# Fitting a minibinder to a helical face of a NO VEIN domain protein

The target is a Protein NO VEIN C-terminal domain-containing protein from Bacteroidota.

Target sequence: MLTENHITKLFVTYLNKNNYTEISSLTTKQKGFDITAIAPNGKKFYVEVKGETSANENSKRYGKYFTGNQIWSHGAVALFTTLRSMDKPEHQDAQFAMAFPMNHEPMMLYIKKSMDKLGIQVYFVSEDEVRML

Starting 78-residue minibinder: MTIKEFREFLKDILRKAKGYDPNYVEELIKTSDESEDEDIRIAAKYIRILVEEGIEREVGIVVVMMLLSALLQIIRNR

Structure prediction before any mutation:
Amino acid sequence: MLTENHITKLFVTYLNKNNYTEISSLTTKQKGFDITAIAPNGKKFYVEVKGETSANENSKRYGKYFTGNQIWSHGAVALFTTLRSMDKPEHQDAQFAMAFPMNHEPMMLYIKKSMDKLGIQVYFVSEDEVRML
Amino acid sequence: MTIKEFREFLKDILRKAKGYDPNYVEELIKTSDESEDEDIRIAAKYIRILVEEGIEREVGIVVVMMLLSALLQIIRNR
Repeated sequence: MLTENHITKLFVTYLNKNNYTEISSLTTKQKGFDITAIAPNGKKFYVEVKGETSANENSKRYGKYFTGNQIWSHGAVALFTTLRSMDKPEHQDAQFAMAFPMNHEPMMLYIKKSMDKLGIQVYFVSEDEVRML
Repeated sequence: MTIKEFREFLKDILRKAKGYDPNYVEELIKTSDESEDEDIRIAAKYIRILVEEGIEREVGIVVVMMLLSALLQIIRNR
């Protein structure tokens, strides 16, 4: 299972390979965008990242806390955080994305049309690939 | 809108979202647009956009409930 920091590192690597520049990332629980960059077309690019919660087998997380509910909660918070950023006047011409581990795909696929209407890019990240929704 | 008023508004939306009516949801969104709380206005704005774009009823309700869920989580942390 991939932590948020691991997803961030994998996505930064992907951005470097795809001609994004001025890439900056937060690897802690700091406030602000998890990743910022300049897209190949020169527009600012802002990314919210979510990971699997801890892969530590000693985690306090148990099957009693429905994993599906956690995924929906992560998606909801990421979406609202993205919308707050998109709503700022200084971000009028920026691009916005969310990056998730693969186990978030069924949730995001269900709301794909809504994400398209809002103009939010969605990516899925694993050790092997970064794939756009 | 006060926090108490906003909570009653959310309860009303959640109760009525099961019987989705675009005109009724639009009216509730307009009331939220007048809120002094920026996060409530942002939620209302993007809910309205999705309703106006004609997103399928069942999917639209899910996204609305996701946004309201996130908003409630944010308000609790204030």

The site is mostly helical. The target's Trp72, Ala76, Leu79, Phe80, Leu83, Ile111 and Leu118 provide a hydrophobic surface, alongside its charged Arg84, Asp87, Lys113 and Lys117. The starting binder meets this surface with helices 3 and 4 and their connecting loop. Every structure and binding outcome here is computed, and none is measured.

## Mutant 1

Changes: Ile42→Glu, Ala43→Leu and Ala70→Met; predicted classification: strongly affinity-reducing. No reliable complex emerges. In the starting binder, Ile42 lies against the target's Phe80, Leu83, Arg84 and Asp87, while both alanines sit beside that phenylalanine. Glutamate may bury a charge, and the larger side chains may crowd the ring. The starting design remains the current lead.

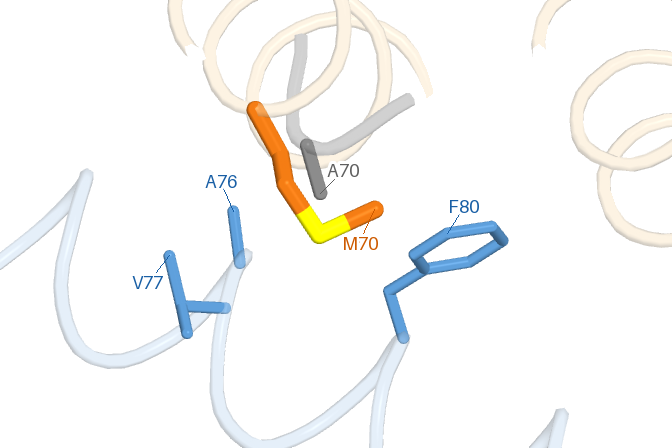
Ala70→Met, with the old side chain gray, the new one orange, and target Ala76, Val77 and Phe80 blue. In every panel, a dashed line is a polar contact in that particular model; a bond that most other predictions lack is treated as absent in the text.

## Mutant 2

The Ile42→Ala and Val59→Leu changes are predicted to hurt binding severely. The binder's placement becomes uncertain. Alanine probably cannot cover target Phe80 and Leu83 as isoleucine does, although leucine may also fit poorly where Val59 meets target Tyr110 and Ile111.

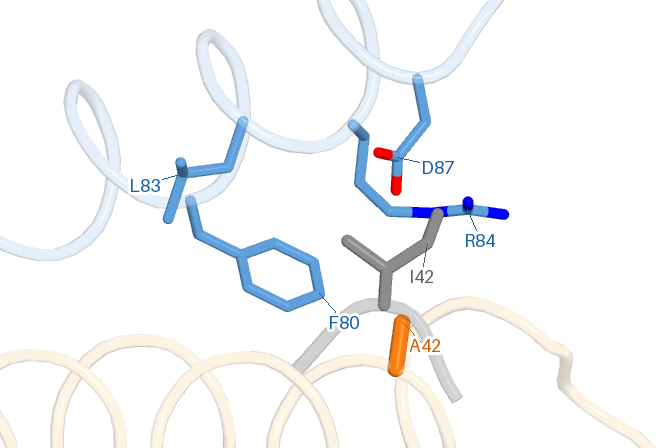
Ile42→Ala beside target Phe80, Leu83, Arg84 and Asp87.

## Mutant 3

The sequence containing Asp39→Tyr, Val63→Thr and Leu68→Met is predicted to bind more tightly. On helix 3, position 39 exchanges a salt bridge with target Arg84 for packing and a hydrogen bond, keeping its contact with target Phe80. On helix 4, position 63 leaves target Ile111 and hydrogen-bonds to target Ser114. Both new side chains combine nonpolar surface with a hydroxyl, which plausibly suits these mixed surroundings. Position 68 makes no lasting contact. This mutant becomes the current lead.

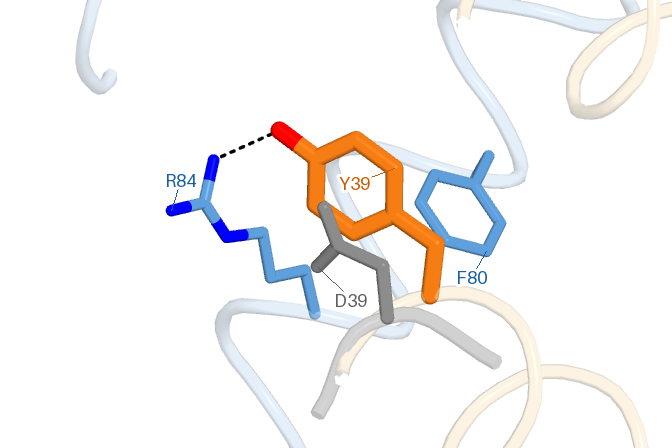
Asp39→Tyr beside target Phe80 and Arg84.

## Mutant 4

Changes: Tyr46→His and Leu50→Phe; predicted classification: strongly affinity-reducing. In the lead, Tyr46 spans target Leu83, Asp87 and Leu118 and hydrogen-bonds to the aspartate's backbone, while Leu50 meets target Ser114, Lys117 and Leu118. Histidine may be too short or phenylalanine too bulky, but the mutant yields no dependable structure to check.

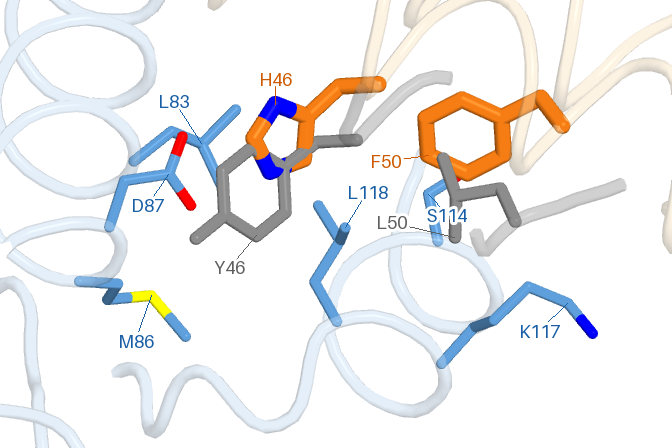
Tyr46→His and Leu50→Phe near target Leu83, Asp87, Ser114 and Leu118.

## Mutant 5

The Tyr39→Asp and Thr63→Val changes are expected to hurt binding. Asp39 recovers its salt bridge to target Arg84 but loses the packing there, and valine cannot hydrogen-bond to target Ser114. Because Met68 stays, the earlier gain likely involves Tyr39, Thr63 or both.

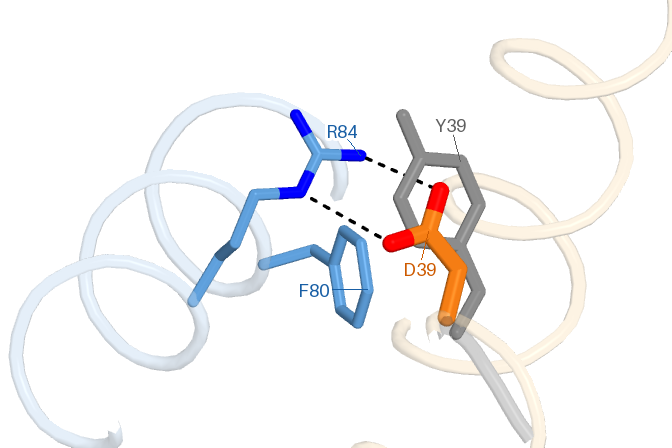
Tyr39→Asp beside target Phe80 and Arg84.

## Mutant 6

The sequence containing Met66→Ile, Ala70→Val and Gln73→Tyr is modelled to bind more loosely. In the lead, flexible Met66 nestles among target Trp72, Gly75, Ala76, Met107 and Ile111. The mutant shifts, bringing Ile66 to target Phe80 and Leu83 instead. Val70 retains only target Phe80, and position 73 loses its hydrogen bond to target Ser73. The branched or bulky replacements may unseat helix 4.

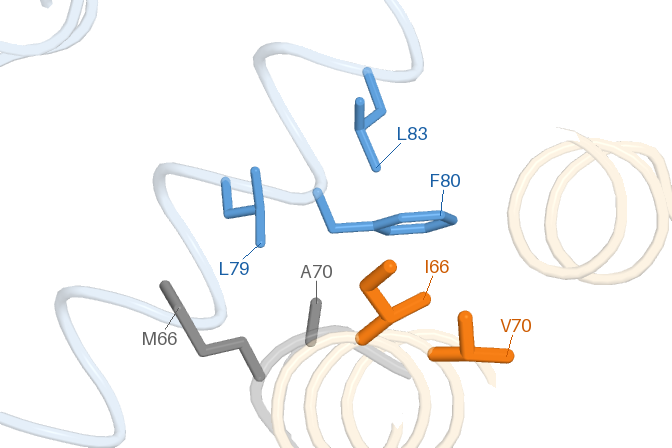
Met66→Ile and Ala70→Val near target Leu79, Phe80 and Leu83, with the old binder superimposed on the new pose.

## Mutant 7

Changes: Glu53→Met, Thr63→Val and Leu71→Phe; predicted classification: strongly affinity-reducing. The binder moves here too. Met53 still touches target Lys117, but their backbone hydrogen bond is absent. Position 63 releases target Ser114, and position 71, despite its new ring, leaves target Phe80. Any of these losses could contribute.

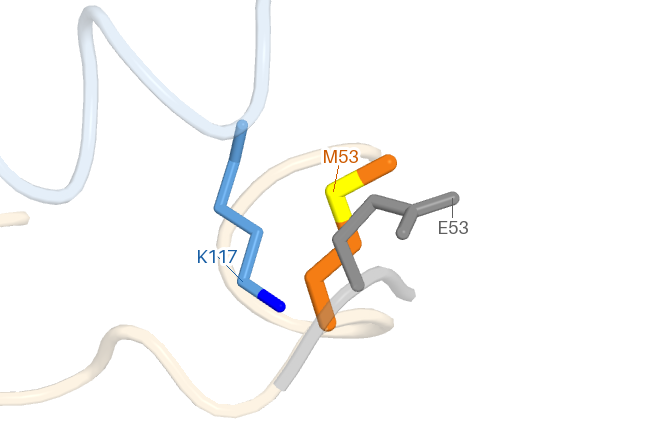
Glu53→Met beside target Lys117.

## Mutant 8

The Glu56→Met and Val59→Met changes are predicted to hurt binding greatly. No clear binding mode remains. Methionine cannot reproduce the salt bridge from the loop's Glu56 to target Lys113. At position 59, where valine only brushes target Tyr110, Ile111, Lys113 and Ser114, a longer chain may lack room.

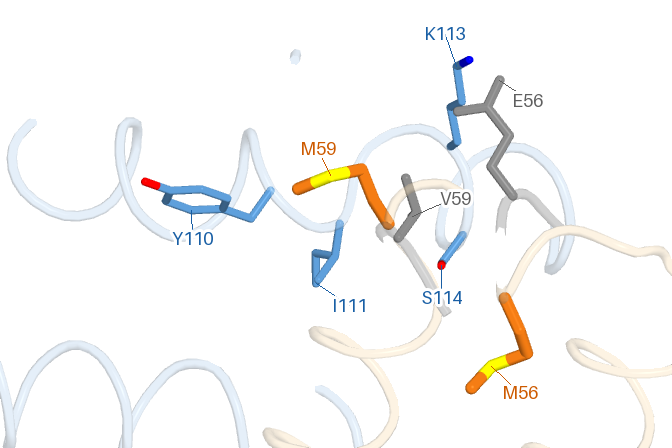
Glu56→Met and Val59→Met near target Tyr110, Ile111, Lys113 and Ser114.

## Mutant 9

The sequence containing Tyr46→His and Leu67→Trp is expected to bind far more loosely. It cannot be positioned reliably. The lead's Leu67 fits against target Leu79, Phe80 and Leu83, a space tryptophan may overfill. Replacing Tyr46 also puts that residue's packing and hydrogen bond at risk, so the cause is unresolved.

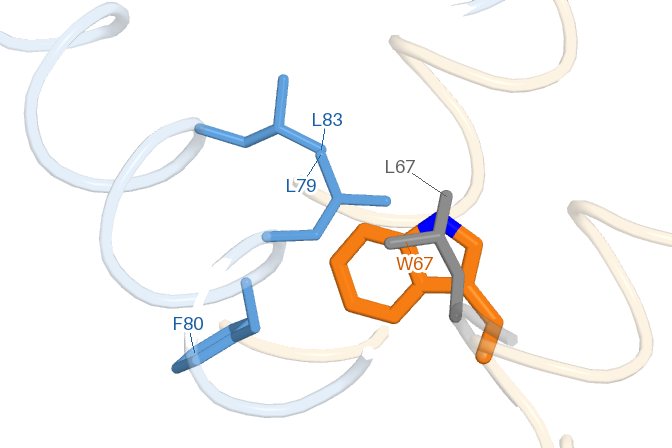
Leu67→Trp beside target Leu79, Phe80 and Leu83.

## Mutant 10

Changes: Asp33→Glu, Tyr39→Asp and Arg57→Lys; predicted classification: affinity-reducing. Positions 33 and 57 keep their charges and make no persistent target contact. Position 39 again trades packing against target Arg84 for a salt bridge. With Thr63 intact, this suggests that tyrosine's broad ring serves better than the charge pair.

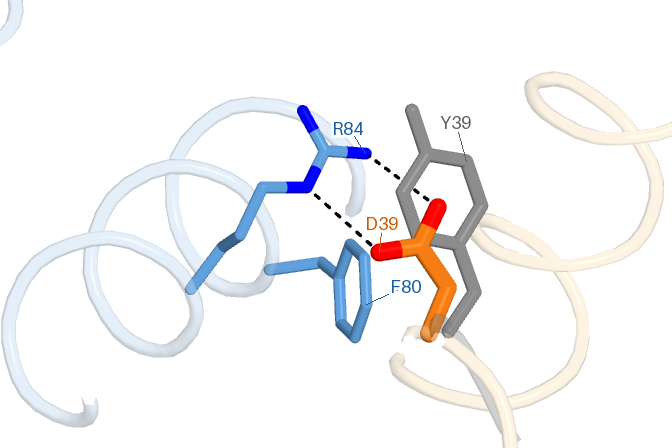
Tyr39→Asp with target Phe80 and Arg84.

## Mutant 11

The Ile42→Tyr and Met65→Leu changes are computed to hurt binding badly. The complex is poorly defined. The lead's Met65 merely grazes target Trp72, whereas Ile42 sits among target Phe80, Leu83, Arg84 and Asp87. An oversized ring at position 42 is therefore the likelier cause.

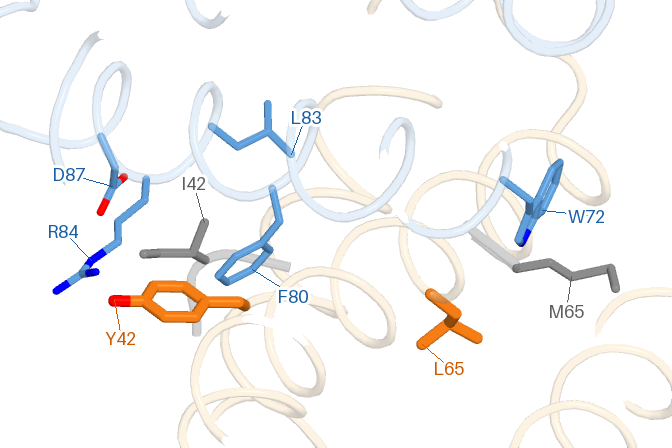
Ile42→Tyr and Met65→Leu near target Trp72, Phe80, Leu83, Arg84 and Asp87, with the mutant superimposed on the earlier pose.

## Mutant 12

The sequence containing Ile55→Gln and Gln73→Asn is predicted to bind much more loosely. Neither replacement holds a target contact. The loop's Ile55 normally rests against target Lys113, Ser114 and Lys117, probably exploiting the lysines' hydrocarbon stems. Asparagine, a methylene shorter than Gln73, may fall short of target Ser73.

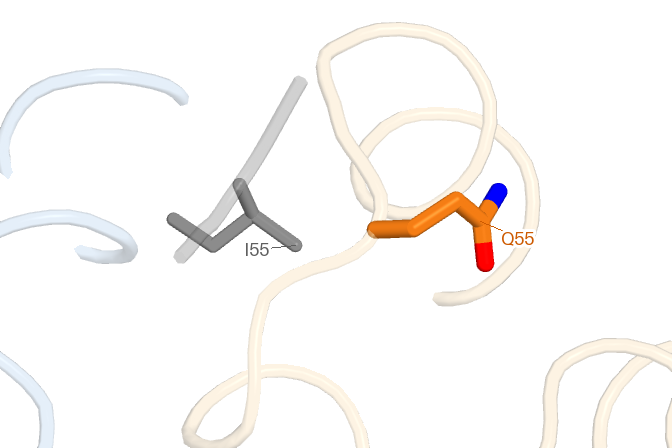
Ile55→Gln, with the old binder superimposed on the new pose and no target residue near enough to draw.

## Mutant 13

Changes: Ile29→Leu and Ala43→Val; predicted classification: affinity-enhancing. Ala43 scarcely reaches target Phe80, while valine settles against the ring, plausibly filling a small gap. Position 29, in helix 2, has no regular target contact, although an internal effect is possible. Both changes enter the current lead.

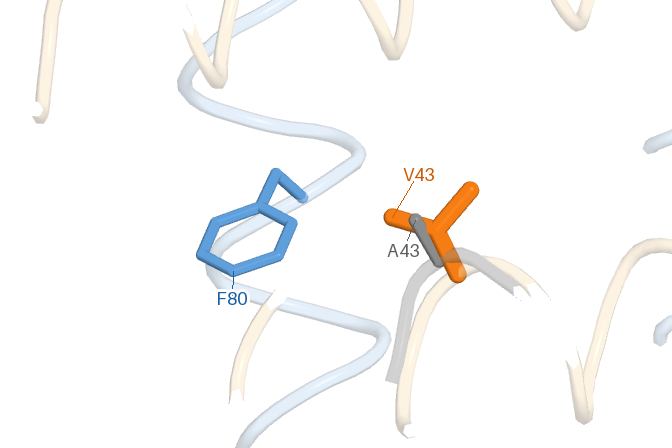
Ala43→Val beside target Phe80.

## Mutant 14

The Tyr39→Asp, Ile55→Val and Ser69→Met changes are predicted to hurt binding. Position 39 once more loses packing against target Arg84. The smaller Val55 keeps target Lys117 but gives up target Lys113 and Ser114. Met69 finds no stable partner where serine skims target Trp72 and Ala76.

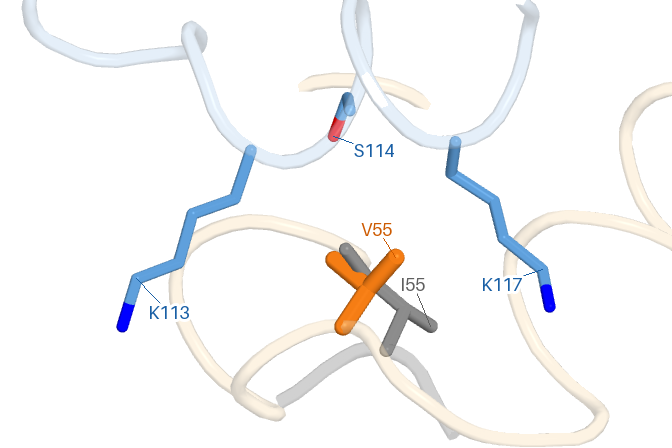
Ile55→Val beside target Lys113, Ser114 and Lys117.

## Mutant 15

The sequence containing Val43→Met and Ala70→Val is modelled to bind far more loosely. Both larger residues still touch target Phe80, but the binder's Leu71 and Ile74 lose it, and position 70 leaves target Val77. The added bulk may wedge this end of helix 4 away.

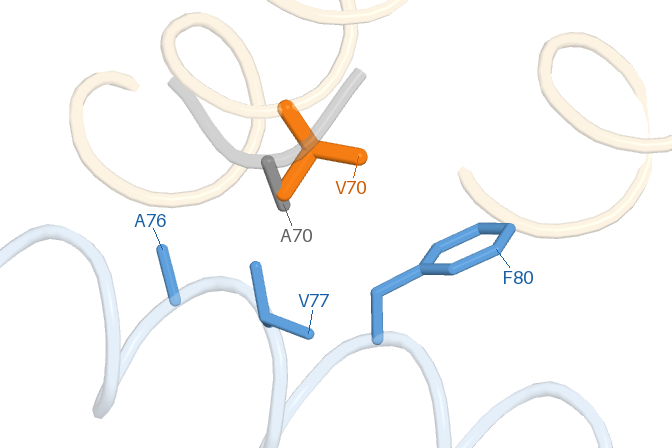
Ala70→Val beside target Ala76, Val77 and Phe80.

## Mutant 16

Changes: Tyr46→Glu, Leu50→Tyr and Leu71→Tyr; predicted classification: strongly affinity-reducing. No trustworthy arrangement is found. Glutamate would remove the ring covering target Leu83, Met86 and Leu118 and bring a like charge toward target Asp87. The tyrosines may be too large where Leu50 meets target Leu118 and Leu71 meets target Phe80.

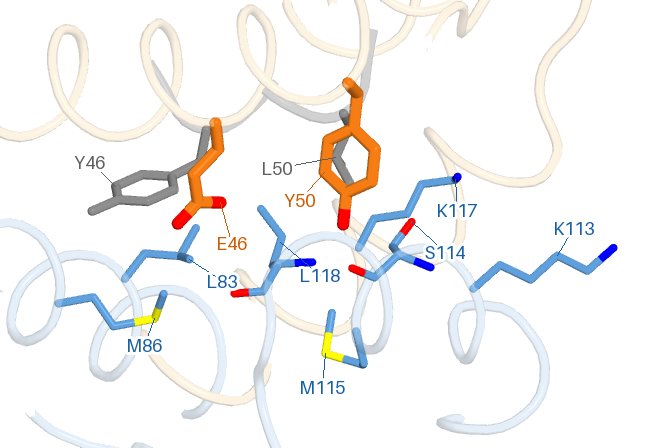
Tyr46→Glu and Leu50→Tyr near target Leu83, Met86, Ser114, Lys117 and Leu118, with the mutant superimposed on the earlier pose.

## Mutant 17

The Ile49→Glu and Ile74→Tyr changes are expected to hurt binding severely. Glu49 keeps isoleucine's contact with target Leu118, but a carboxylate beside leucine likely pays a price for shedding water. Position 74 loses target Phe80, and the binder's Ala70 loses target Val77.

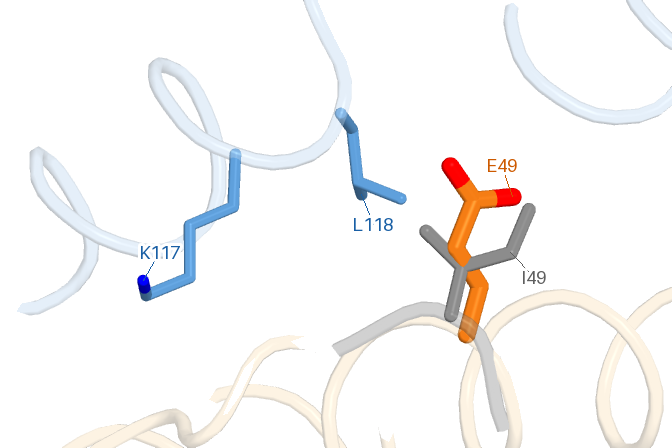
Ile49→Glu beside target Lys117 and Leu118.

## Mutant 18

The sequence containing Ser32→Val and Gly60→Ile is predicted to bind far more tightly. Neither position steadily touches the target before or after, so direct contacts do not explain the gain. The hydrophobic replacements may stabilize helices 2 and 4. Elsewhere, binder Tyr24 gains a hydrogen bond to target Trp72, binder Tyr46 one to the backbone of target Met86, and binder Glu53 a salt bridge to target Lys117. Losses include binder Tyr39's hydrogen bond to target Arg84. This mutant becomes the current lead.

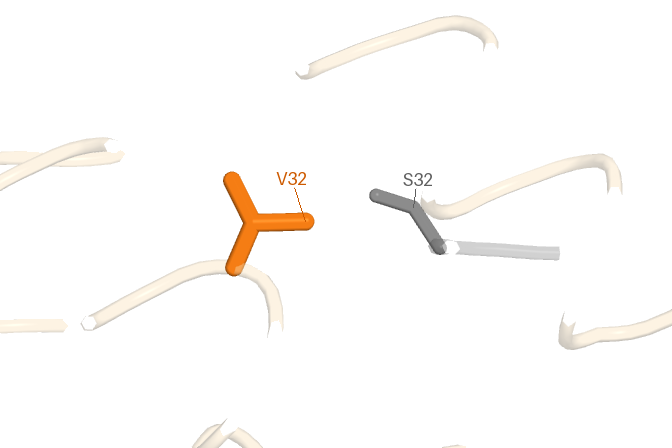
Ser32→Val, with the old binder superimposed on the new pose and no target residue near enough to draw.

## What the target wants

The best design is mutant 18, predicted to bind far better than the start. It carries Ile29→Leu, Ser32→Val, Asp39→Tyr, Ala43→Val, Gly60→Ile, Val63→Thr and Leu68→Met.

Final sequence: MTIKEFREFLKDILRKAKGYDPNYVEELLKTVDESEDEYIRIVAKYIRILVEEGIEREVIIVTVMMLMSALLQIIRNR

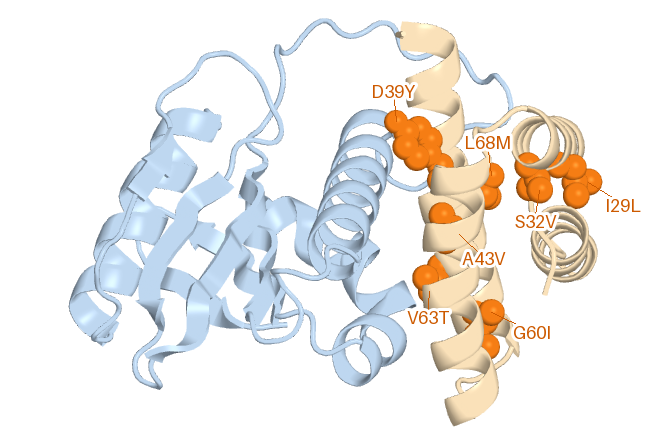
The final complex, with the target pale blue, the binder pale orange and side chains that differ from the start as orange spheres.

Since every mutant combines changes, preferences at single positions are inferences. The predictions favor closely fitted packing around target Phe80 and Leu83, supplied by the binder's Tyr39, Ile42, Val43, Leu67, Leu71, Ile74 and small Ala70. Binder Tyr46, Ile49 and Leu50 extend this cover to target Leu118, and flexible Met66 suits the surface between target Trp72 and Ile111.

Around that core, they favor hydrogen bonds from binder Thr63 and Gln73 to the target's serines, with acidic Glu53 and Glu56 and hydrophobic Ile55 facing its lysines. Off the interface, they favor Val32 and Ile60 together. They disfavor new charges on the hydrophobic face, shorter side chains at binder positions 39, 42, 46 and 55, and extra bulk at 42, 50, 67, 70, 71 and 74.